Nanobody variants against signal recognition particle 19 kDa protein

Target, signal recognition particle 19 kDa protein from the TACK group: MRKLDKFIIWPVYFDINKTRKEGRRVPKNLAVVSPKILEVKEAADKLGLENEVNLEAHFPKMPWAKMGMLMVEKRESKEELIQDLARHLQKIKSQQAAQLAKR

Starting nanobody, numbered sequentially along its chain: QVQLQESGGGLVQPGGSLRLSCAASGFTFRDENMYWVRQAPEKGLEWVSTISDDGSKTYYKDSVKGRFTVSRDNAKNTLYLQMNSLKPEDAAQYYCAKEFGDEIPENFDGAFLYYRGQGTQVTVSS

The predicted pose of the binder on its target:
């Protein structure tokens, strides 16, 4: 396709250990440690959004690393999508931490 | 309209040097990070080097570090790549590139979201 009617979402958008210049797109209180592409996909799936993962994609500012990207249907503004994904990603990470603590 | 025009490629022997140039227009060059990428025959695009908008930070693929030097002249809207100690594995079409915003470009190769020019050929022959 020449141009997809989808937003591009990078895991770095949600990374608490990156600056905004490095790619973070949410405030630190909505960010997580070490966001992974499949966790971001899980967040989009829980929101009921059509999406597609490209595991081969390189974030432009960090071309040496293949972090992957998510392509998500446009339903709201990109900024609203990013905030919704961030909140669900925090729930996913919190649930992971809780499971480890109950071992 | 964004235009990137690469030049300076050619045929050299192993160990030789070339200096690539890229003339940029259609955008505010001094506000953009710039990238060099390359493509060998029947291979995907490969990132080579990055330079920050003000030129203060440079990054290189490990295999070219110490041999290649990226630079820019923001007054002339020009990006450069000095390539020394060239090896046969460096032979490729070299592209000057910039970020392509939040959209997927027409010439997306499946891995890199860059706008790039037509490229300039570097051939290294024994």
């Amino acid at each position: 396709m020449r141009k997809l009617d989808k937003f591009i979402i990078w895991p770095v958008y949600f990374d608490i250990n990156k600056t905004r210049k490095e790619g973070r797109r949410v405030p630190k209180n909505l960010a997580v440690v070490s966001p992974k592409i499949l966790e971001v996909k899980e967040a989009a799936d829980k929101l009921g959004l059509e999406n597609e993962v490209n595991l081969e994609a390189h974030f432009p500012k960090m071309p040496w690393a293949k972090m992957g990207m998510l392509m998500v249907e446009k339903r709201e503004s990109k900024e609203e999508l990013i905030q919704d994904l961030a909140r669900h990603l925090q729930k996913i990470k919190s649930q992971q931490a809780a499971q480890l603590a109950k071992r | 309209q964004v235009q990137l025009q690469e030049s300076g490629g050619g045929l050299v022997q192993p160990g030789g040097s070339l200096r690539l140039s890229c003339a940029a227009s259609g955008f505010t060059f001094r506000d953009e990070n710039m990238y060099w990428v390359r493509q060998a025959p029947e291979k995907g695009l490969e990132w080579v080097s990055t330079i920050s908008d003000d030129g203060s930070k440079t990054y290189y693929k490990d295999s070219v570090k110490g041999r290649f030097t990226v630079s820019r002249d923001n007054a002339k809207n020009t990006l450069y790549l000095q390539m020394n100690s060239l090896k046969p594995e460096d032979a490729a079409q070299y592209y000057c590139a910039k970020e392509f915003g939040d959209e997927i470009p027409e010439n997306f190769d499946g891995a890199f979201l860059y706008y790039r020019g037509q490229g300039t050929q570097v051939t290294v022959s024994s």

All structures and outcomes here are computed predictions, not measurements, and real binding may differ.

1. Compare the binder's glutamate 103 to aspartate variant with the starting design: which binds the target more tightly? Result: Neither; they are predicted to be equivalent. In CDR3, Glu103 only grazes target Ile8, and the shorter aspartate has no steady partner, so there is probably little to lose. The pose shifts, and binder Asp109 gains a salt bridge to target Lys3. The start remains the working design.

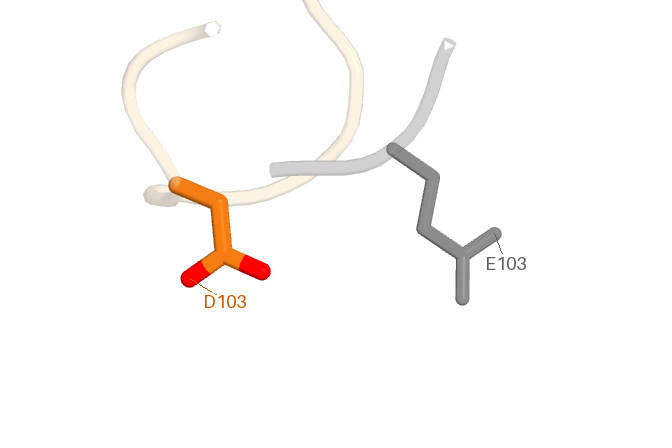
Binder glutamate 103 to aspartate, with the old side chain gray and the new orange; target residues, blue in close-ups, are too distant to appear here. Throughout, dashed lines are the polar contacts of just the one model drawn; the text follows the consensus of the predictions, so the two can differ.

2. What is the verdict on alanine 111 to proline with tyrosine 114 to leucine? Result: Neutral in the prediction, so the working design stays. Both sit in CDR3. Proline keeps the backbone hydrogen bond to target His58 and adds packing there, while leucine still rests against target Pro60 but loses tyrosine's hydrogen bond to its backbone. The shifted pose adds backbone bonds to target Arg2 and Leu4, so gains may offset the loss.

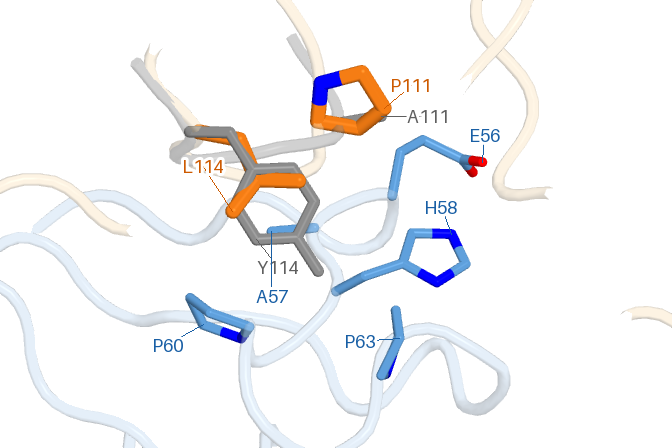
Binder alanine 111 to proline and tyrosine 114 to leucine, with target His58 and Pro60.

3. Is the variant with tyrosine 35 to arginine and phenylalanine 112 to leucine worth pursuing for binding? Result: No, it is predicted to bind worse. In the working design, Tyr35 of CDR1 lies against target Pro60 and hydrogen-bonds to its backbone, while Phe112 of CDR3 meets target His58. The variant cannot be placed reliably. Losing either aromatic ring could be responsible.

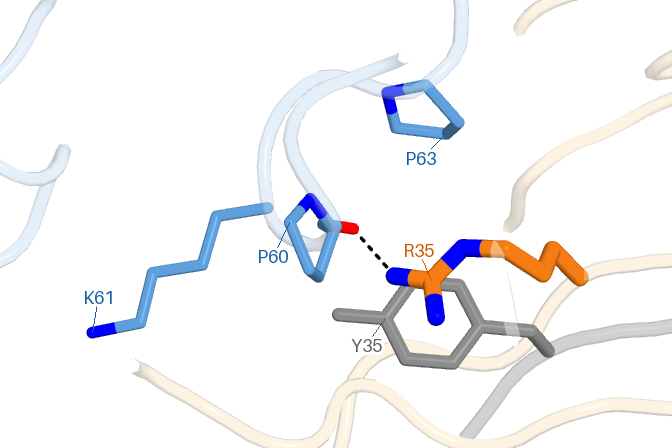
Binder tyrosine 35 to arginine, with target Pro60, Lys61 and Pro63.

4. Before ordering the variant with glutamate 106 to aspartate and leucine 113 to asparagine, should we expect better or worse binding? Result: Worse; predicted binding drops. In the binder's CDR3, Glu106 only brushes target Arg2, whereas Leu113 sits against target Trp10. A polar amide may suit that aromatic neighbour poorly, but the variant's pose is uncertain and neither substitution is tested alone.

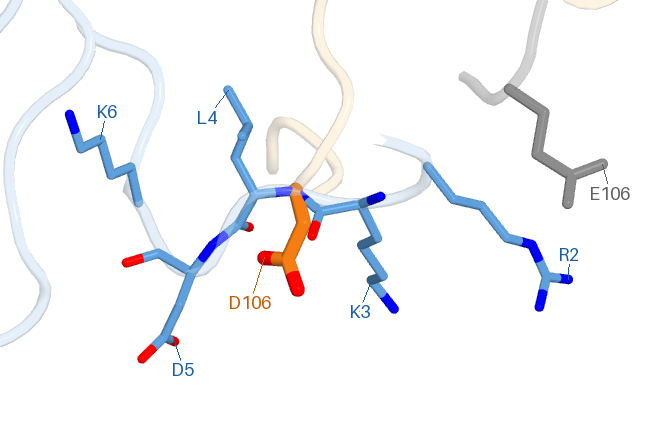
Binder glutamate 106 to aspartate, overlaid on the earlier pose near target Arg2 and Lys3.

5. With arginine 30 to serine and alanine 111 to asparagine, does the binder hold the target as well as before? Result: Yes, and far better in the prediction; this becomes the working design. Position 30 in CDR1 has no steady contact either way. Binder Asn111 keeps the backbone bond to target His58, while its side chain hydrogen-bonds to target Asn54 and touches Glu56. The pose shifts, adding backbone bonds to target Arg2 and Leu4. The new amide is a plausible cause, though the gain belongs to the pair.

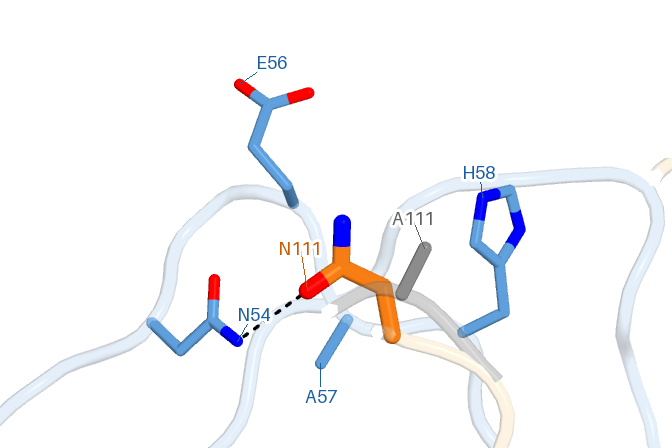
Binder alanine 111 to asparagine, with target Asn54, Glu56 and His58.

6. Compare the variant carrying tyrosine 35 to arginine and isoleucine 104 to methionine with the working design: which binds more tightly? Result: The working design, by a wide predicted margin. Its Tyr35 contacts target Pro60 and Lys61, and its CDR3 Ile104 meets target Leu4 through packing and a backbone bond. No dependable pose emerges for the variant. Arginine's positive charge may be unwelcome beside that lysine, although methionine could also contribute.

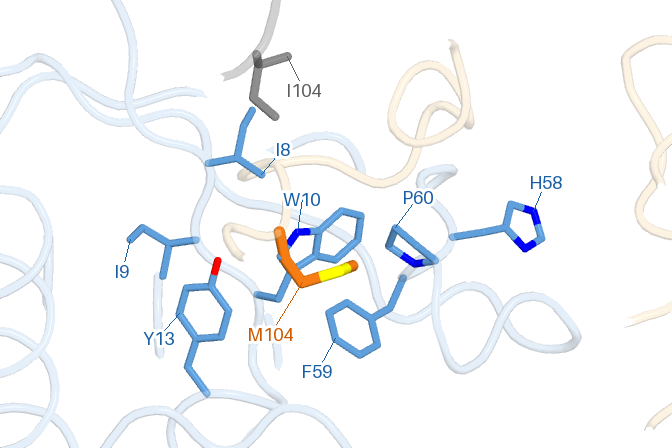
Binder isoleucine 104 to methionine, overlaid on the earlier pose with target Ile8, Trp10 and Tyr13.

7. What is the verdict on phenylalanine 112 to isoleucine with tyrosine 114 to alanine? Result: Strongly detrimental to predicted binding. The binder's two rings cover target His58 and Pro60, and the tyrosine also bonds to that proline's backbone. Smaller aliphatic side chains probably leave this loop poorly covered, but the variant's placement is too uncertain to show it.

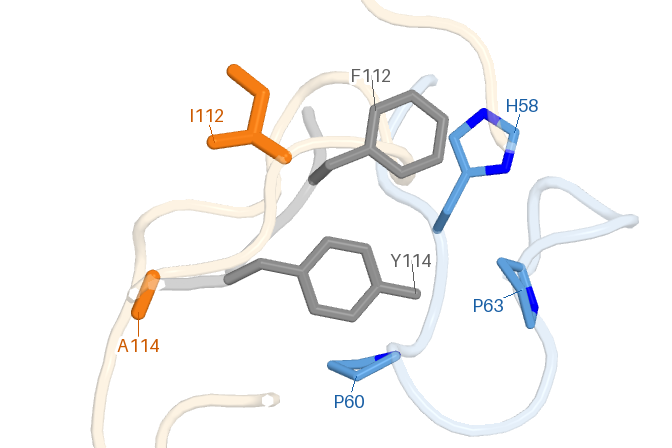
Binder phenylalanine 112 to isoleucine and tyrosine 114 to alanine, overlaid on the earlier pose with target His58 and Pro60.

8. Is the phenylalanine 112 to tyrosine variant worth pursuing for binding? Result: Yes, it is predicted to bind better, and it becomes the working design. The ring still lies against target His58, and the added hydroxyl allows a hydrogen bond to it. As this is the only substitution, the gain probably comes from adding a polar contact without giving up packing.

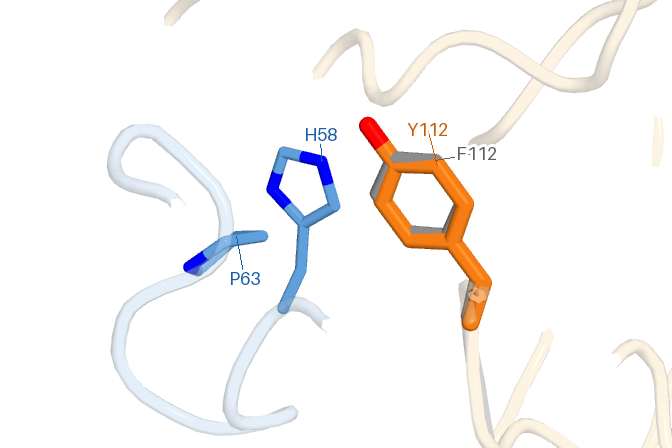
Binder phenylalanine 112 to tyrosine, with target His58 and Pro63.

9. If we order the variant with glutamate 99 to aspartate and phenylalanine 108 to isoleucine, should it bind better or worse? Result: Far worse; computed binding drops sharply. In CDR3, Asp99 preserves the salt bridge to target Lys61 and the packing against Pro60. Binder Ile108, however, loses phenylalanine's contacts with target Leu4 and Met69, and binder Glu103 loses its salt bridge to target Lys3. Lost hydrophobic packing is a likely cause, though the shorter acid cannot be excluded.

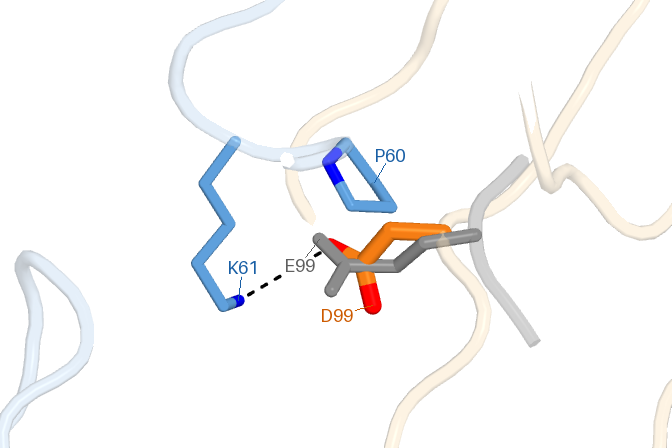
Binder glutamate 99 to aspartate, with target Pro60 and Lys61.

10. With tyrosine 35 to phenylalanine and isoleucine 104 to valine, does the binder hold on as well as before? Result: No, it is expected to hold far less well. Binder Tyr35 and Ile104 rest against target Pro60 and Leu4, respectively. Removing just a hydroxyl and one carbon leaves no trustworthy pose, suggesting that at least one position needs a precise fit.

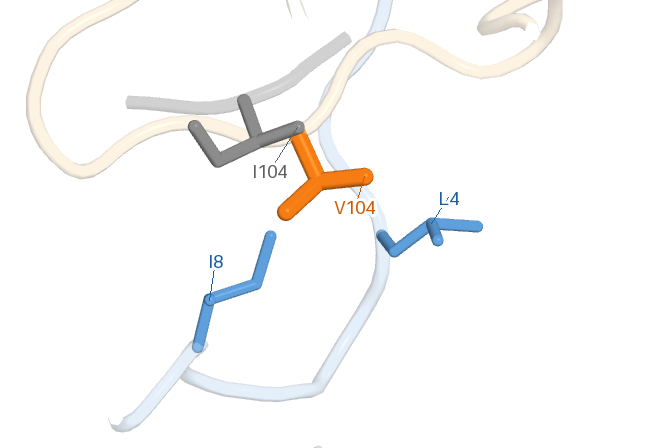
Binder isoleucine 104 to valine, with target Leu4 and Ile8.

11. Compare the asparagine 111 to isoleucine variant with the working design: which binds more tightly? Result: The working design is predicted to bind far more tightly. Isoleucine retains the backbone bond to target His58 and leans on that residue, but loses the hydrogen bond to target Asn54 and the contact with Glu56. The pose shifts, and salt bridges to target Arg25 and Lys3 disappear. This single substitution suggests that asparagine's polar amide supplies something bulk alone cannot.

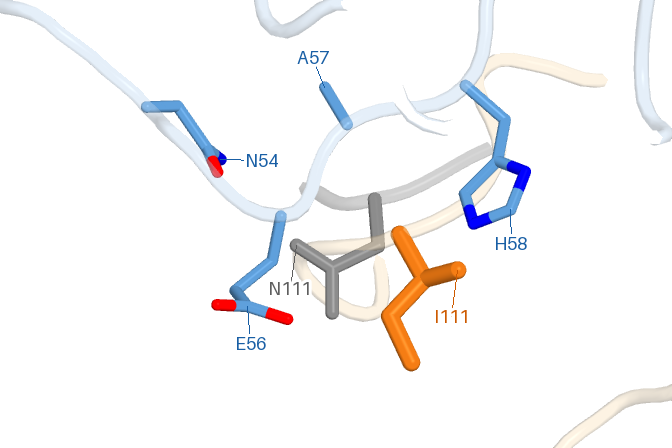
Binder asparagine 111 to isoleucine, with target Asn54, Glu56 and His58.

12. What is the verdict on asparagine 33 to aspartate? Result: Detrimental to modelled binding. Asn33 in CDR1 hardly reaches target Lys61, whereas aspartate forms a salt bridge with it. That looks favorable, so the contacts do not explain the decline. In general, a new charge pair need not repay the cost of shedding its surrounding water.

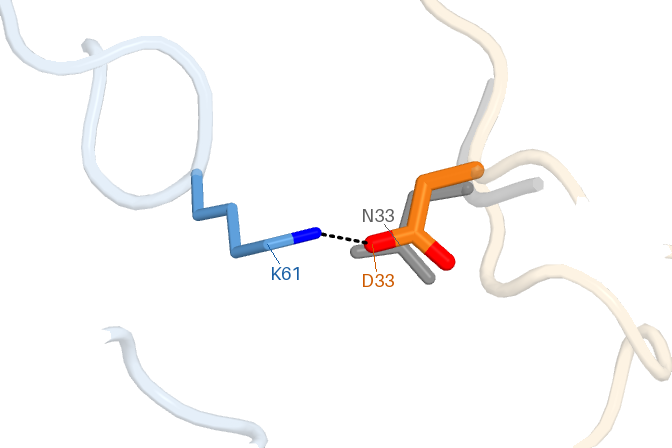
Binder asparagine 33 to aspartate, with target Lys61.

13. Is the variant with aspartate 102 to tyrosine and proline 105 to tyrosine worth pursuing? Result: No, its predicted binding is far worse. In CDR3, Asp102 forms salt bridges with target Arg25 and Lys78, and Pro105 touches target Met1. The variant adopts a different pose: its Tyr102 bonds to the backbone of target Arg20 and contacts Gly23, Arg25 and Lys61, while its Tyr105 meets target Pro60. Losing the charge, proline's rigidity or both may be responsible.

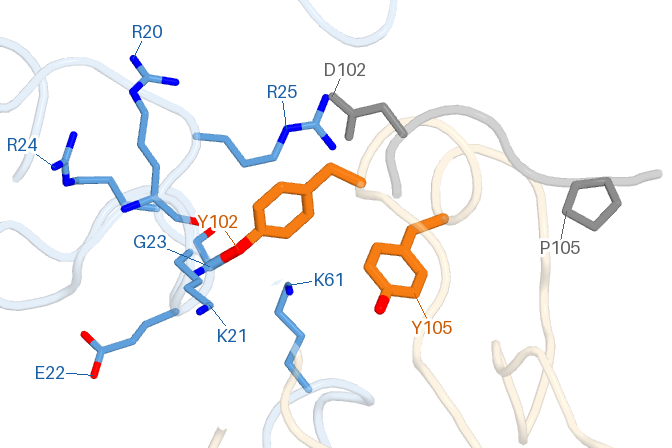
Binder aspartate 102 to tyrosine and proline 105 to tyrosine, shown in the new pose with target Arg20, Arg25 and Lys61.

14. Before ordering the variant with tyrosine 59 to histidine and phenylalanine 100 to alanine, should we expect better or worse binding? Result: Better; predicted binding improves, and this becomes the working design. His59 in CDR2 lies against target Trp64 as tyrosine does, and CDR3 position 100 has no steady contact in either form. Binder Tyr35 gains packing with target Pro63, and binder Ile104 with target Ile8, while salt bridges to target Lys3 and Lys21 are lost. The benefit may be indirect and cannot be assigned to either substitution.

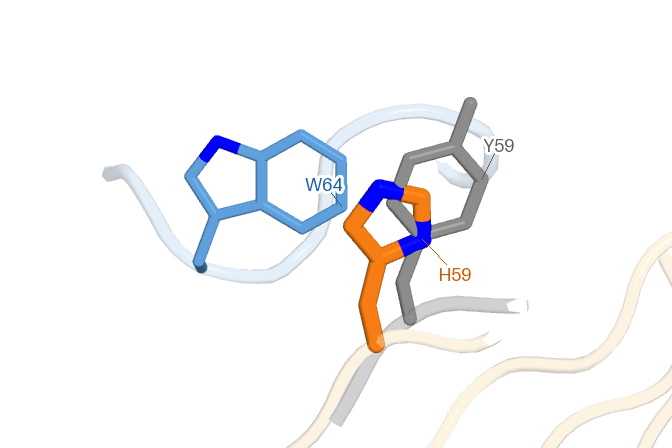
Binder tyrosine 59 to histidine, with target Trp64.

15. With tyrosine 35 to glutamine and glycine 110 to histidine, does the binder hold on as well as before? Result: No, its modelled hold is far weaker. Glutamine keeps the hydrogen bond to the backbone of target Pro60 but loses the ring's packing against Pro60 and Pro63. His110 in CDR3 preserves glycine's backbone bond to target Asn54. The pose shifts, and binder Phe108 leaves target Met69. The missing ring may matter, as may the loss of glycine's flexibility.

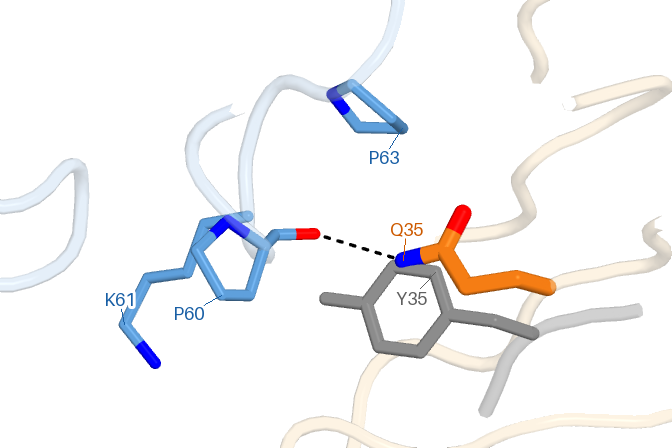
Binder tyrosine 35 to glutamine, with target Pro60, Lys61 and Pro63.

16. Compare the variant carrying tyrosine 112 to serine and leucine 113 to tyrosine with the working design: which binds more tightly? Result: The working design, by a large computed margin. Its Tyr112 packs and hydrogen-bonds with target His58, and its Leu113 meets target Ile8. Serine may be too short for the first role and tyrosine too bulky for the second, but there is no reliable pose to check.

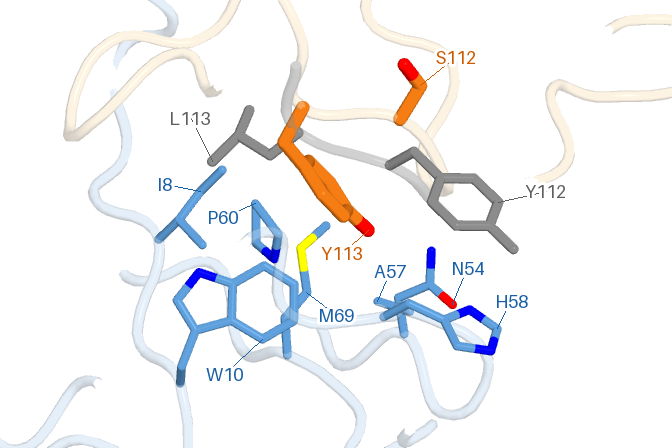
Binder tyrosine 112 to serine and leucine 113 to tyrosine, with target Ile8, Trp10 and His58.

17. What is the verdict on asparagine 33 to aspartate with tyrosine 114 to tryptophan? Result: Strongly detrimental in the prediction. Tryptophan spans target Pro60 and Pro63 but loses tyrosine's hydrogen bond, and binder His59 parts from target Trp64. Binder position 33 goes from grazing target Lys61 to having no steady contact. Since that aspartate is unfavorable alone, tryptophan cannot be given all the blame.

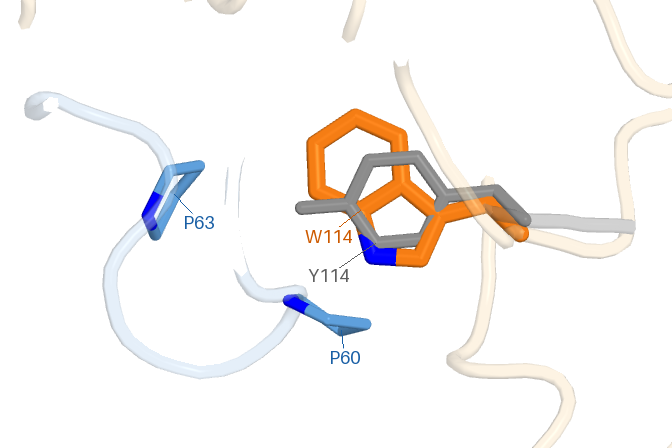
Binder tyrosine 114 to tryptophan, with target Pro60 and Pro63.

18. Is the variant with isoleucine 104 to leucine and tyrosine 112 to tryptophan worth pursuing? Result: No, it is expected to bind far worse. Leucine keeps contact with target Ile8 and adds Leu4. Tryptophan covers target His58 and Pro63 but loses the hydrogen bond to His58, while binder Tyr35 loses its own contact with that proline. These losses may outweigh the added packing, though the two substitutions are not separated.

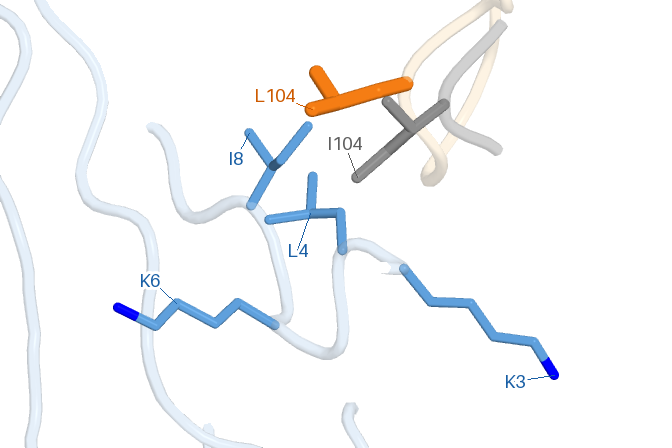
Binder isoleucine 104 to leucine, with target Leu4 and Ile8.

19. If we order the variant with aspartate 53 to glutamate and tyrosine 114 to isoleucine, should it bind better or worse? Result: Far worse; predicted binding falls steeply. Asp53 in CDR2 only skims target Lys21, whereas binder Tyr114 packs and hydrogen-bonds with target Pro60. The variant has no convincing pose. Losing tyrosine may contribute, but leucine there is tolerated in variant 2, so side-chain shape, the surrounding sequence or the glutamate may also matter.

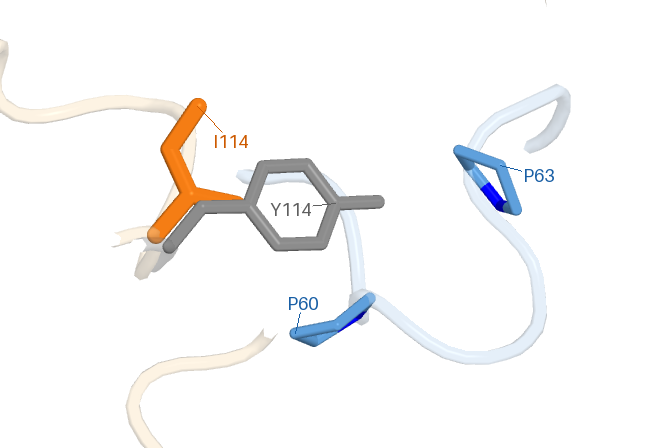
Binder tyrosine 114 to isoleucine, with target Pro60 and Pro63.

The best design overall is variant 14, which has a confidently modelled interface and is predicted to bind far better than the start. It carries arginine 30 to serine, tyrosine 59 to histidine, phenylalanine 100 to alanine, alanine 111 to asparagine and phenylalanine 112 to tyrosine.

Final sequence: QVQLQESGGGLVQPGGSLRLSCAASGFTFSDENMYWVRQAPEKGLEWVSTISDDGSKTHYKDSVKGRFTVSRDNAKNTLYLQMNSLKPEDAAQYYCAKEAGDEIPENFDGNYLYYRGQGTQVTVSS

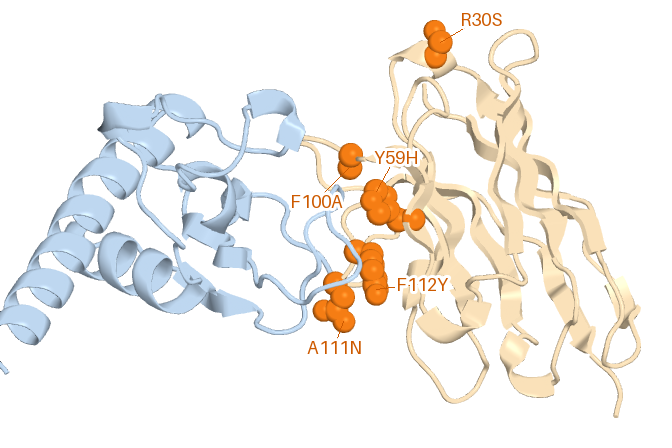
The final complex, with the target pale blue, the binder pale orange and side chains that differ from the start as orange spheres.

The predictions favor a binder that covers the target's loop from His58 to Trp64 with aromatic rings, several of which also form hydrogen bonds. Binder Tyr35 and Tyr114 bond to the backbone of target Pro60, binder Tyr112 bonds to target His58, and the binder's framework Trp47 and CDR2 His59 lie against target Trp64. Single substitutions give the clearest support to tyrosine at binder position 112 and asparagine at 111, whose amide reaches target Asn54.

Around this core, the favored design places hydrophobic Ile104, Phe108 and Leu113 against target Ile8, with the phenylalanine also reaching target Met69. Its acidic Glu99 pairs with target Lys61, and its Asp102 with target Arg25 and Lys78.

The predictions disfavor isoleucine at binder position 111 and aspartate at 33. Paired substitutions also caution against replacing Tyr35, removing the charge at 102, reshaping the hydrophobic trio, or swapping the rings at 112 and 114 for tryptophan or most of the smaller side chains tried. An extra contact alone does not ensure better predicted binding.